Designing a minibinder against a Sphingorhabdus lutea DUF4402 protein

The binder covers a patch of β-strands and neighbouring loops on the DUF4402 domain-containing protein of Sphingorhabdus lutea. This surface offers backbone groups for hydrogen bonding, alongside nonpolar side chains, histidines and arginines.

Target sequence: MKIIKSAIMITGLCMAATPAFAAQESGNAGAEVINPISVTAANDISFGTFVANTASVGYVTIEPENIRSQCSVASCTGLFSPSTFNVTGEPGQAVNVSHIGDSLNPVTFQLTDGTNIITFGLILHTPVLTLDAAGAGSFNIGARLRIPANTPAGNYSGNYWVQVEYQ

Starting 63-residue minibinder: MKKEEIKPSDIVGSRSDVFEDENGNYIVLVYRVKVDGKYRYRVTVYDFDTAELVDEWDEEEEQ

All structures and effects on binding here are a model's presumably reasonable guesses, not measurements. Each round makes substitutions in the best binder so far, called the reference.

Round 1. With K7G+V12T, does the binder become less sticky toward the target? Prediction: no, about equally sticky. Binder position 7 has no steady contact either way. V12 has a backbone hydrogen bond to target N96, whereas T12 only grazes it. A few packing contacts elsewhere also disappear, at no apparent cost. The starting design remains the reference.

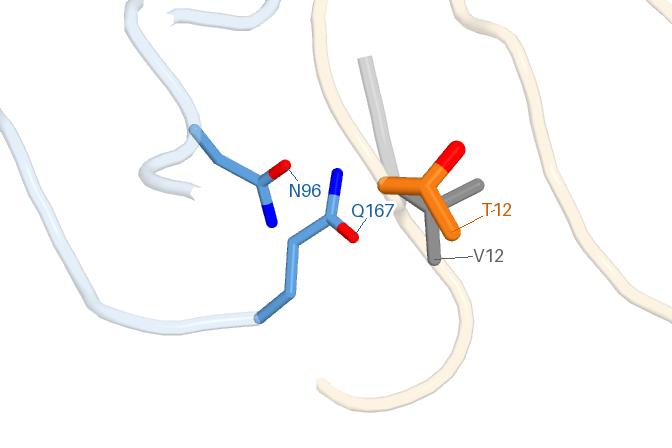
V12T near target N96 and Q167, with the old binder laid onto the new pose, the old side chain gray, the new one orange and target residues blue. Each close-up shows one of several predicted models, with close polar atoms joined by dashes; the text follows the consensus of the predictions, so the two can differ.

Round 2. Does D10Q+V12A make the binder stick better? Prediction: yes, it greatly improves binding. Position 10 holds no steady contact before or after, and A12 gives up the bond to target N96. The gains lie elsewhere: binder I11 meets target I100, G13 makes a backbone hydrogen bond to target S98, and A51 meets target V107. The first strand may settle more comfortably, though neither substitution can be credited alone. Both are carried forward.

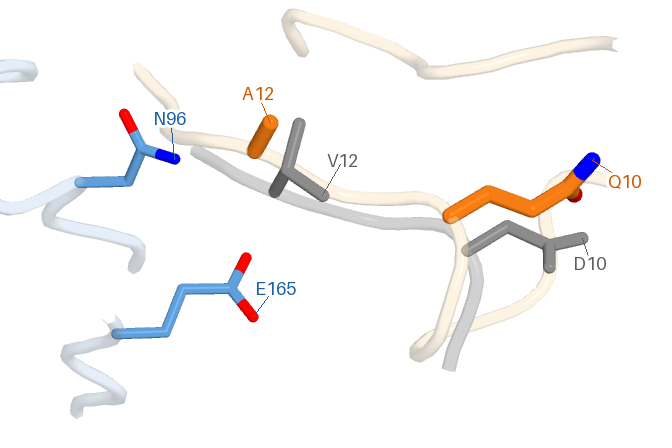
D10Q+V12A with target N96 and E165.

Round 3. How does R15K+Y31F change binding? Prediction: it erodes binding. K15 rests against target H125 as the arginine does, but F31 loses the tyrosine's contact with target L104. Binder I27 and L29 also leave target P106, and G13 loses its bond to target S98. A looser hold on the target loop may contribute. The reference stands.

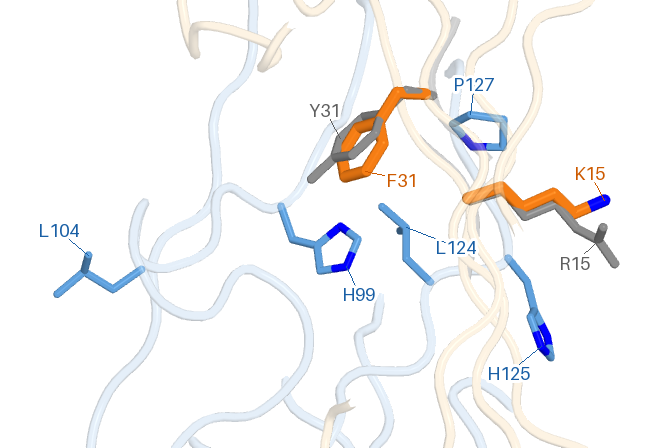
R15K+Y31F with target L104, H125 and P127.

Round 4. Does I6V+F48Y hurt binding? Prediction: yes, badly. V6 keeps the contact with target L104. Binder F48 nestles among target Y59, V107, F120, R144, L145 and R146. Y48 hydrogen-bonds to the backbone of target G121 and R144 but loses V107, F120, L145 and R146. Satisfying the hydroxyl may pull the ring away from its nonpolar seat, although F48Y is not tested alone. Neither substitution is kept.

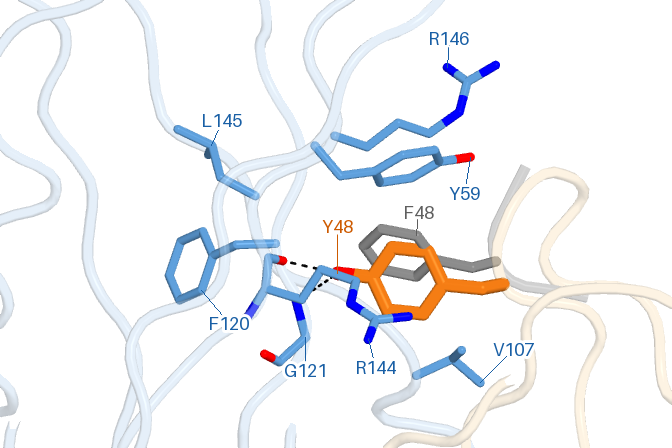
F48Y among target Y59, F120, G121 and R144.

Round 5. Does F48K+A51L weaken the interaction? Prediction: yes, severely. The variant cannot be placed reliably on the target, so its contacts are unknown. A flexible, charged lysine is plausibly a poor replacement for the ring at 48, and leucine may crowd the spot where binder A51 meets target N105 and V107. The reference is unchanged.

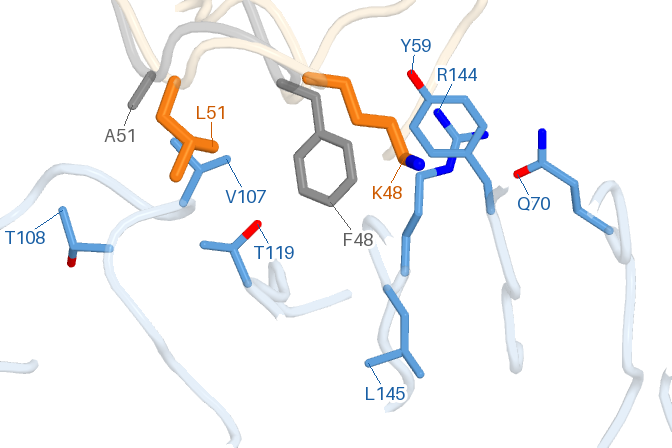
F48K+A51L laid onto the earlier design's pose, near target Y59, V107 and R144.

Round 6. Relative to the reference, would Y46P raise or lower binding? Prediction: most likely lower it, by a wide margin. Y46, in the binder's third strand, lies against target N105 and P106, while the proline variant yields no trustworthy complex. Proline removes both the aromatic ring and a backbone NH, so it may disrupt the strand as well as the contact. Y46 stays.

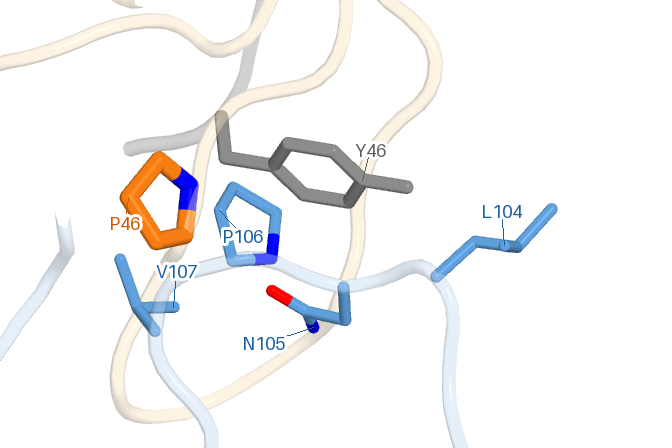
Y46P laid onto the earlier design's pose, beside target N105 and P106.

Round 7. Does G13I make the binder less sticky? Prediction: no, it becomes stickier. The glycine's backbone bond to target S98 gives way to backbone pairing and packing between I13 and target H99. The binder shifts: I11 now pairs with target G101 and touches S103, while contacts with target V97, I100 and L104 drop away. Isoleucine favors strand geometry far more than glycine does, which may steady this pairing. G13I joins the reference.

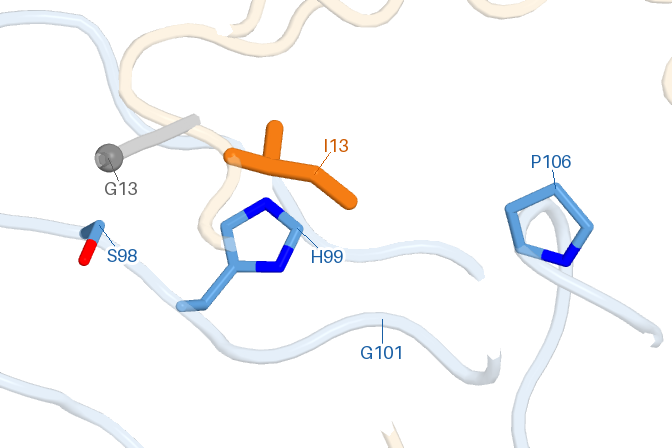
G13I near target S98, H99 and G101, with the old binder laid onto the new pose.

Round 8. Does N25V+A51K make the binder stick better? Prediction: no, it makes binding worse. V25 touches target Y59 and R144, but its side chain cannot replace the asparagine's hydrogen bond to Y59. K51 contacts target V107 as alanine does. The lost bond, a charge beside a nonpolar residue, or both could be responsible. The pair is dropped.

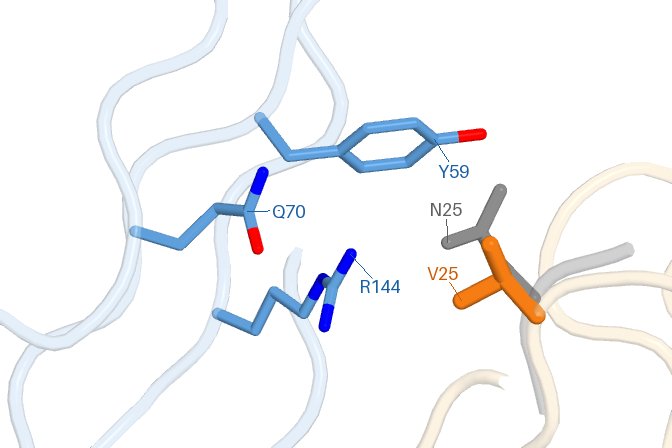
N25V with target Y59, Q70 and R144.

Round 9. What does S9N+Y46F do to binding? Prediction: it leaves binding about as is. Where S9 only skims the target, N9 forms backbone hydrogen bonds with target S103 and touches L104. F46 keeps target P106 and trades V107 for L104, hinting that the ring matters more than the hydroxyl. The added bonds bring no clear advantage, and the reference stands.

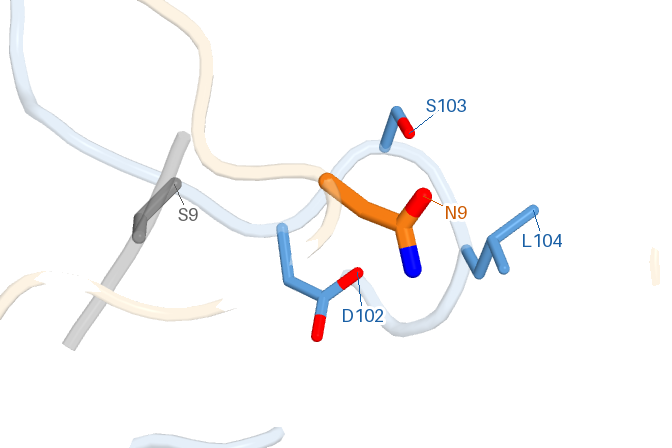
S9N near target S103 and L104, with the old binder laid onto the new pose.

Round 10. Does I11L hurt binding? Prediction: no, binding is essentially unchanged. Leucine loses the contact with target S103 but preserves backbone pairing with target G101, which seems to tolerate either side chain. I11 is retained.

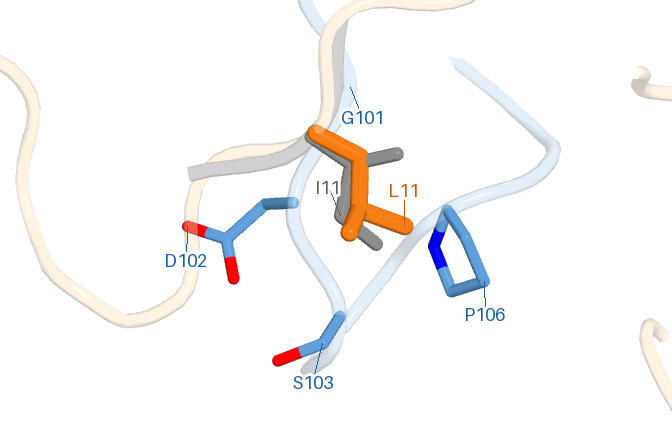
I11L with target G101, S103 and P106.

Round 11. Does I6T+V18F weaken the interaction? Prediction: no, the interaction tightens. Position 6 has no steady contact before or after. F18 keeps the valine's contacts with target I123 and R144 and also reaches G121. Binder N25 gains a hydrogen bond to target R144, and I11 meets target P106. Broader coverage by the ring is a plausible cause, but I6T may contribute. Both are carried forward.

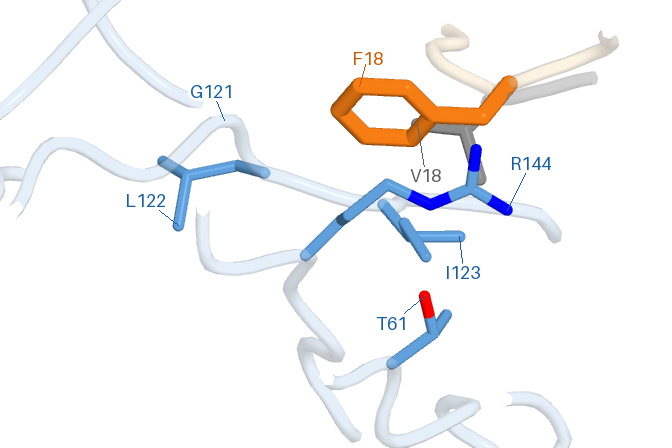
V18F with target G121, I123 and R144.

Round 12. Would E4P+S9G raise or lower binding? Prediction: neither, it likely stays about the same. Position 4 makes no lasting contact in either form. In the current reference S9 has backbone hydrogen bonds with target S103, and G9 keeps them without a side chain. Neither substitution is adopted.

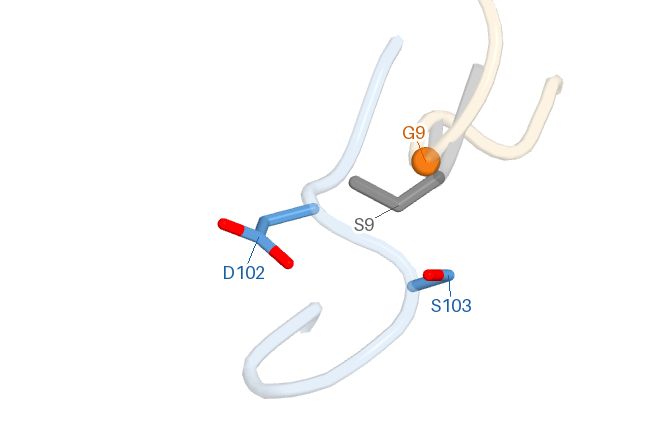
S9G with target D102 and S103.

Round 13. With E5K+A51K, does the binder become less sticky? Prediction: yes, much less sticky. Neither residue at position 5 steadily engages the target. A51 only brushes target N105, whereas K51 leans on target P106, which binder I11 no longer touches. These small changes hardly explain so large a drop, and the added positive charge may matter. The reference holds.

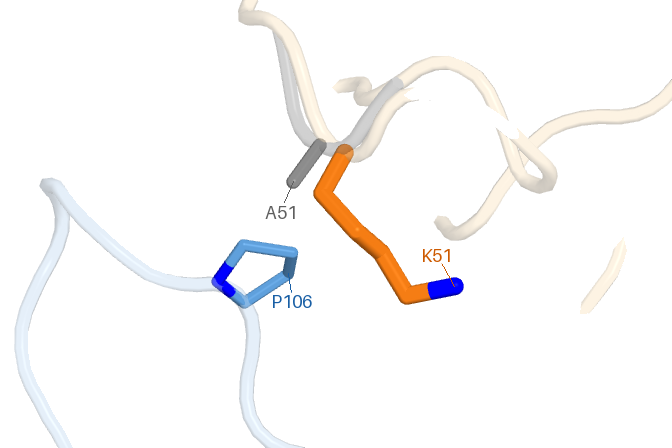
A51K beside target P106, with the old binder laid onto the new pose.

Round 14. Does S9G+A51K make the binder stick better? Prediction: no, binding is far worse. No dependable arrangement emerges, so the fate of the bonds to target S103 is unknown. Because S9G is tolerated in round 12, suspicion falls on A51K, perhaps too bulky beside the target loop. Both are discarded.

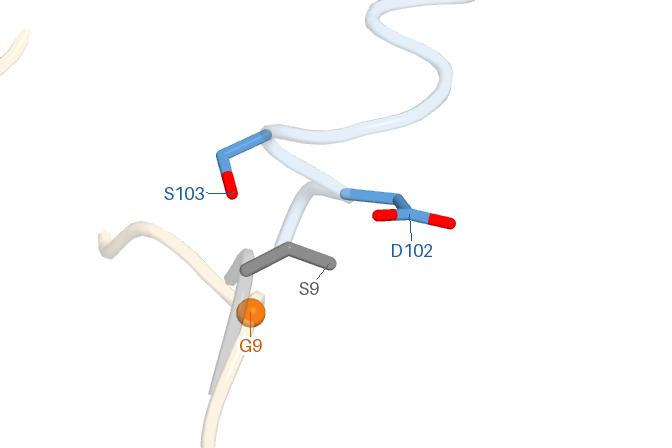
S9G near target D102 and S103.

Round 15. How does I13V+S14V change binding? Prediction: it leaves binding roughly as is. V13 preserves the backbone pairing and packing with target H99, consistent with either β-branched residue suiting this strand. V14, like serine, only skirts target V97, S98, L124 and P127. The reference is unchanged.

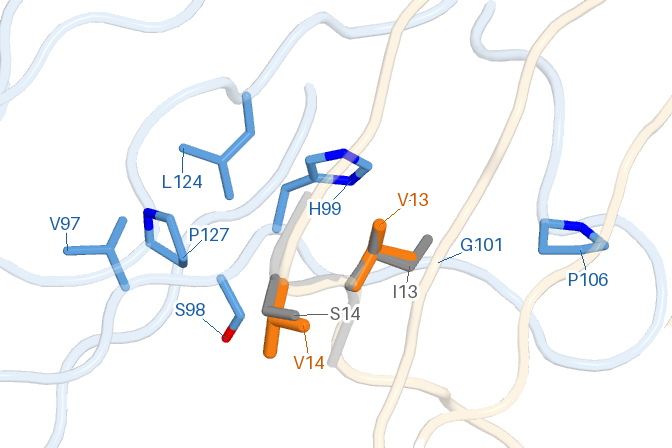
I13V+S14V with target V97, H99 and L124.

Round 16. Does S16W hurt binding? Prediction: yes, greatly. Serine hydrogen-bonds to target H99 and to the backbone of target L122 and L124. Tryptophan keeps the backbone pairing with L124 but replaces the other bonds with packing. The binder shifts, separating S9 from target S103 and Q10 from target I100. The large ring probably pries open a site suited to a small hydroxyl. S16 stays.

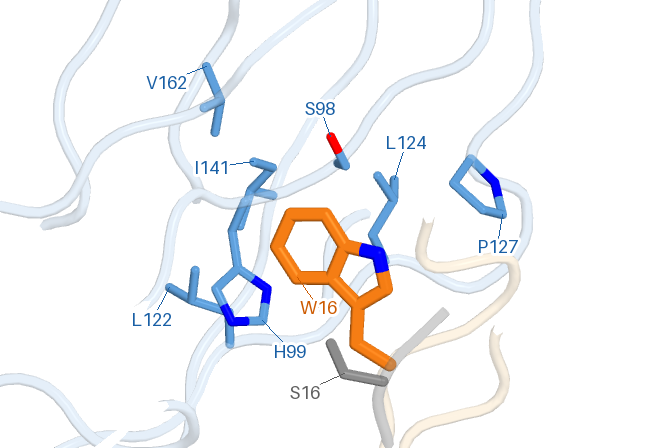
S16W among target H99, L122 and L124.

The best design overall comes from round 11. It carries I6T+D10Q+V12A+G13I+V18F and is predicted to bind far better than the start, with a confidently modelled interface.

Final sequence: MKKEETKPSQIAISRSDFFEDENGNYIVLVYRVKVDGKYRYRVTVYDFDTAELVDEWDEEEEQ

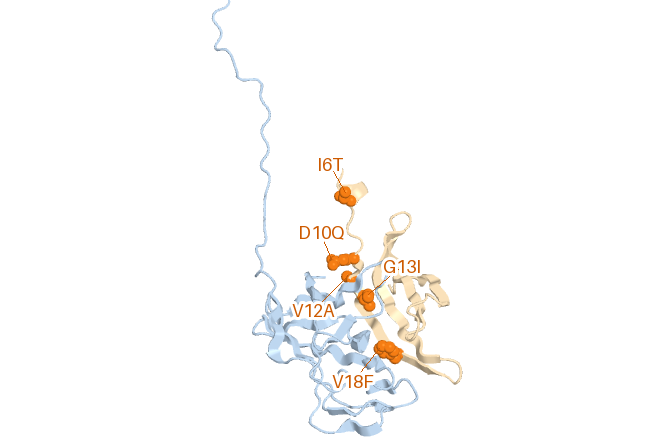
The final complex, with the target pale blue, the binder pale orange and side chains that differ from the start as orange spheres.

What does this target want from a binder? The predictions favor backbone pairing along the binder's first strand and the loop before it: positions 9, 11, 13 and 16 meet target S103, G101, H99 and L124, respectively. Position 9 is permissive, 11 accepts isoleucine or leucine, 13 suits a β-branched residue, and 16 suits a small hydrogen-bonding serine. Q10 with A12, and F18 with T6, are favored as pairs.

Aromatic side chains supply much of the modelled packing: F18 against target I123 and R144, a ring at 46 against target P106, and F48 among target Y59, F120 and R144. Around them, binder N25 hydrogen-bonds to target R144, and D49 forms a salt bridge with target R146.

The predictions argue against tryptophan at 16 and proline at 46. On the evidence of paired substitutions, they also favor keeping R15, N25 and Y31, avoiding tyrosine or lysine at 48, and leaving position 51 small and uncharged.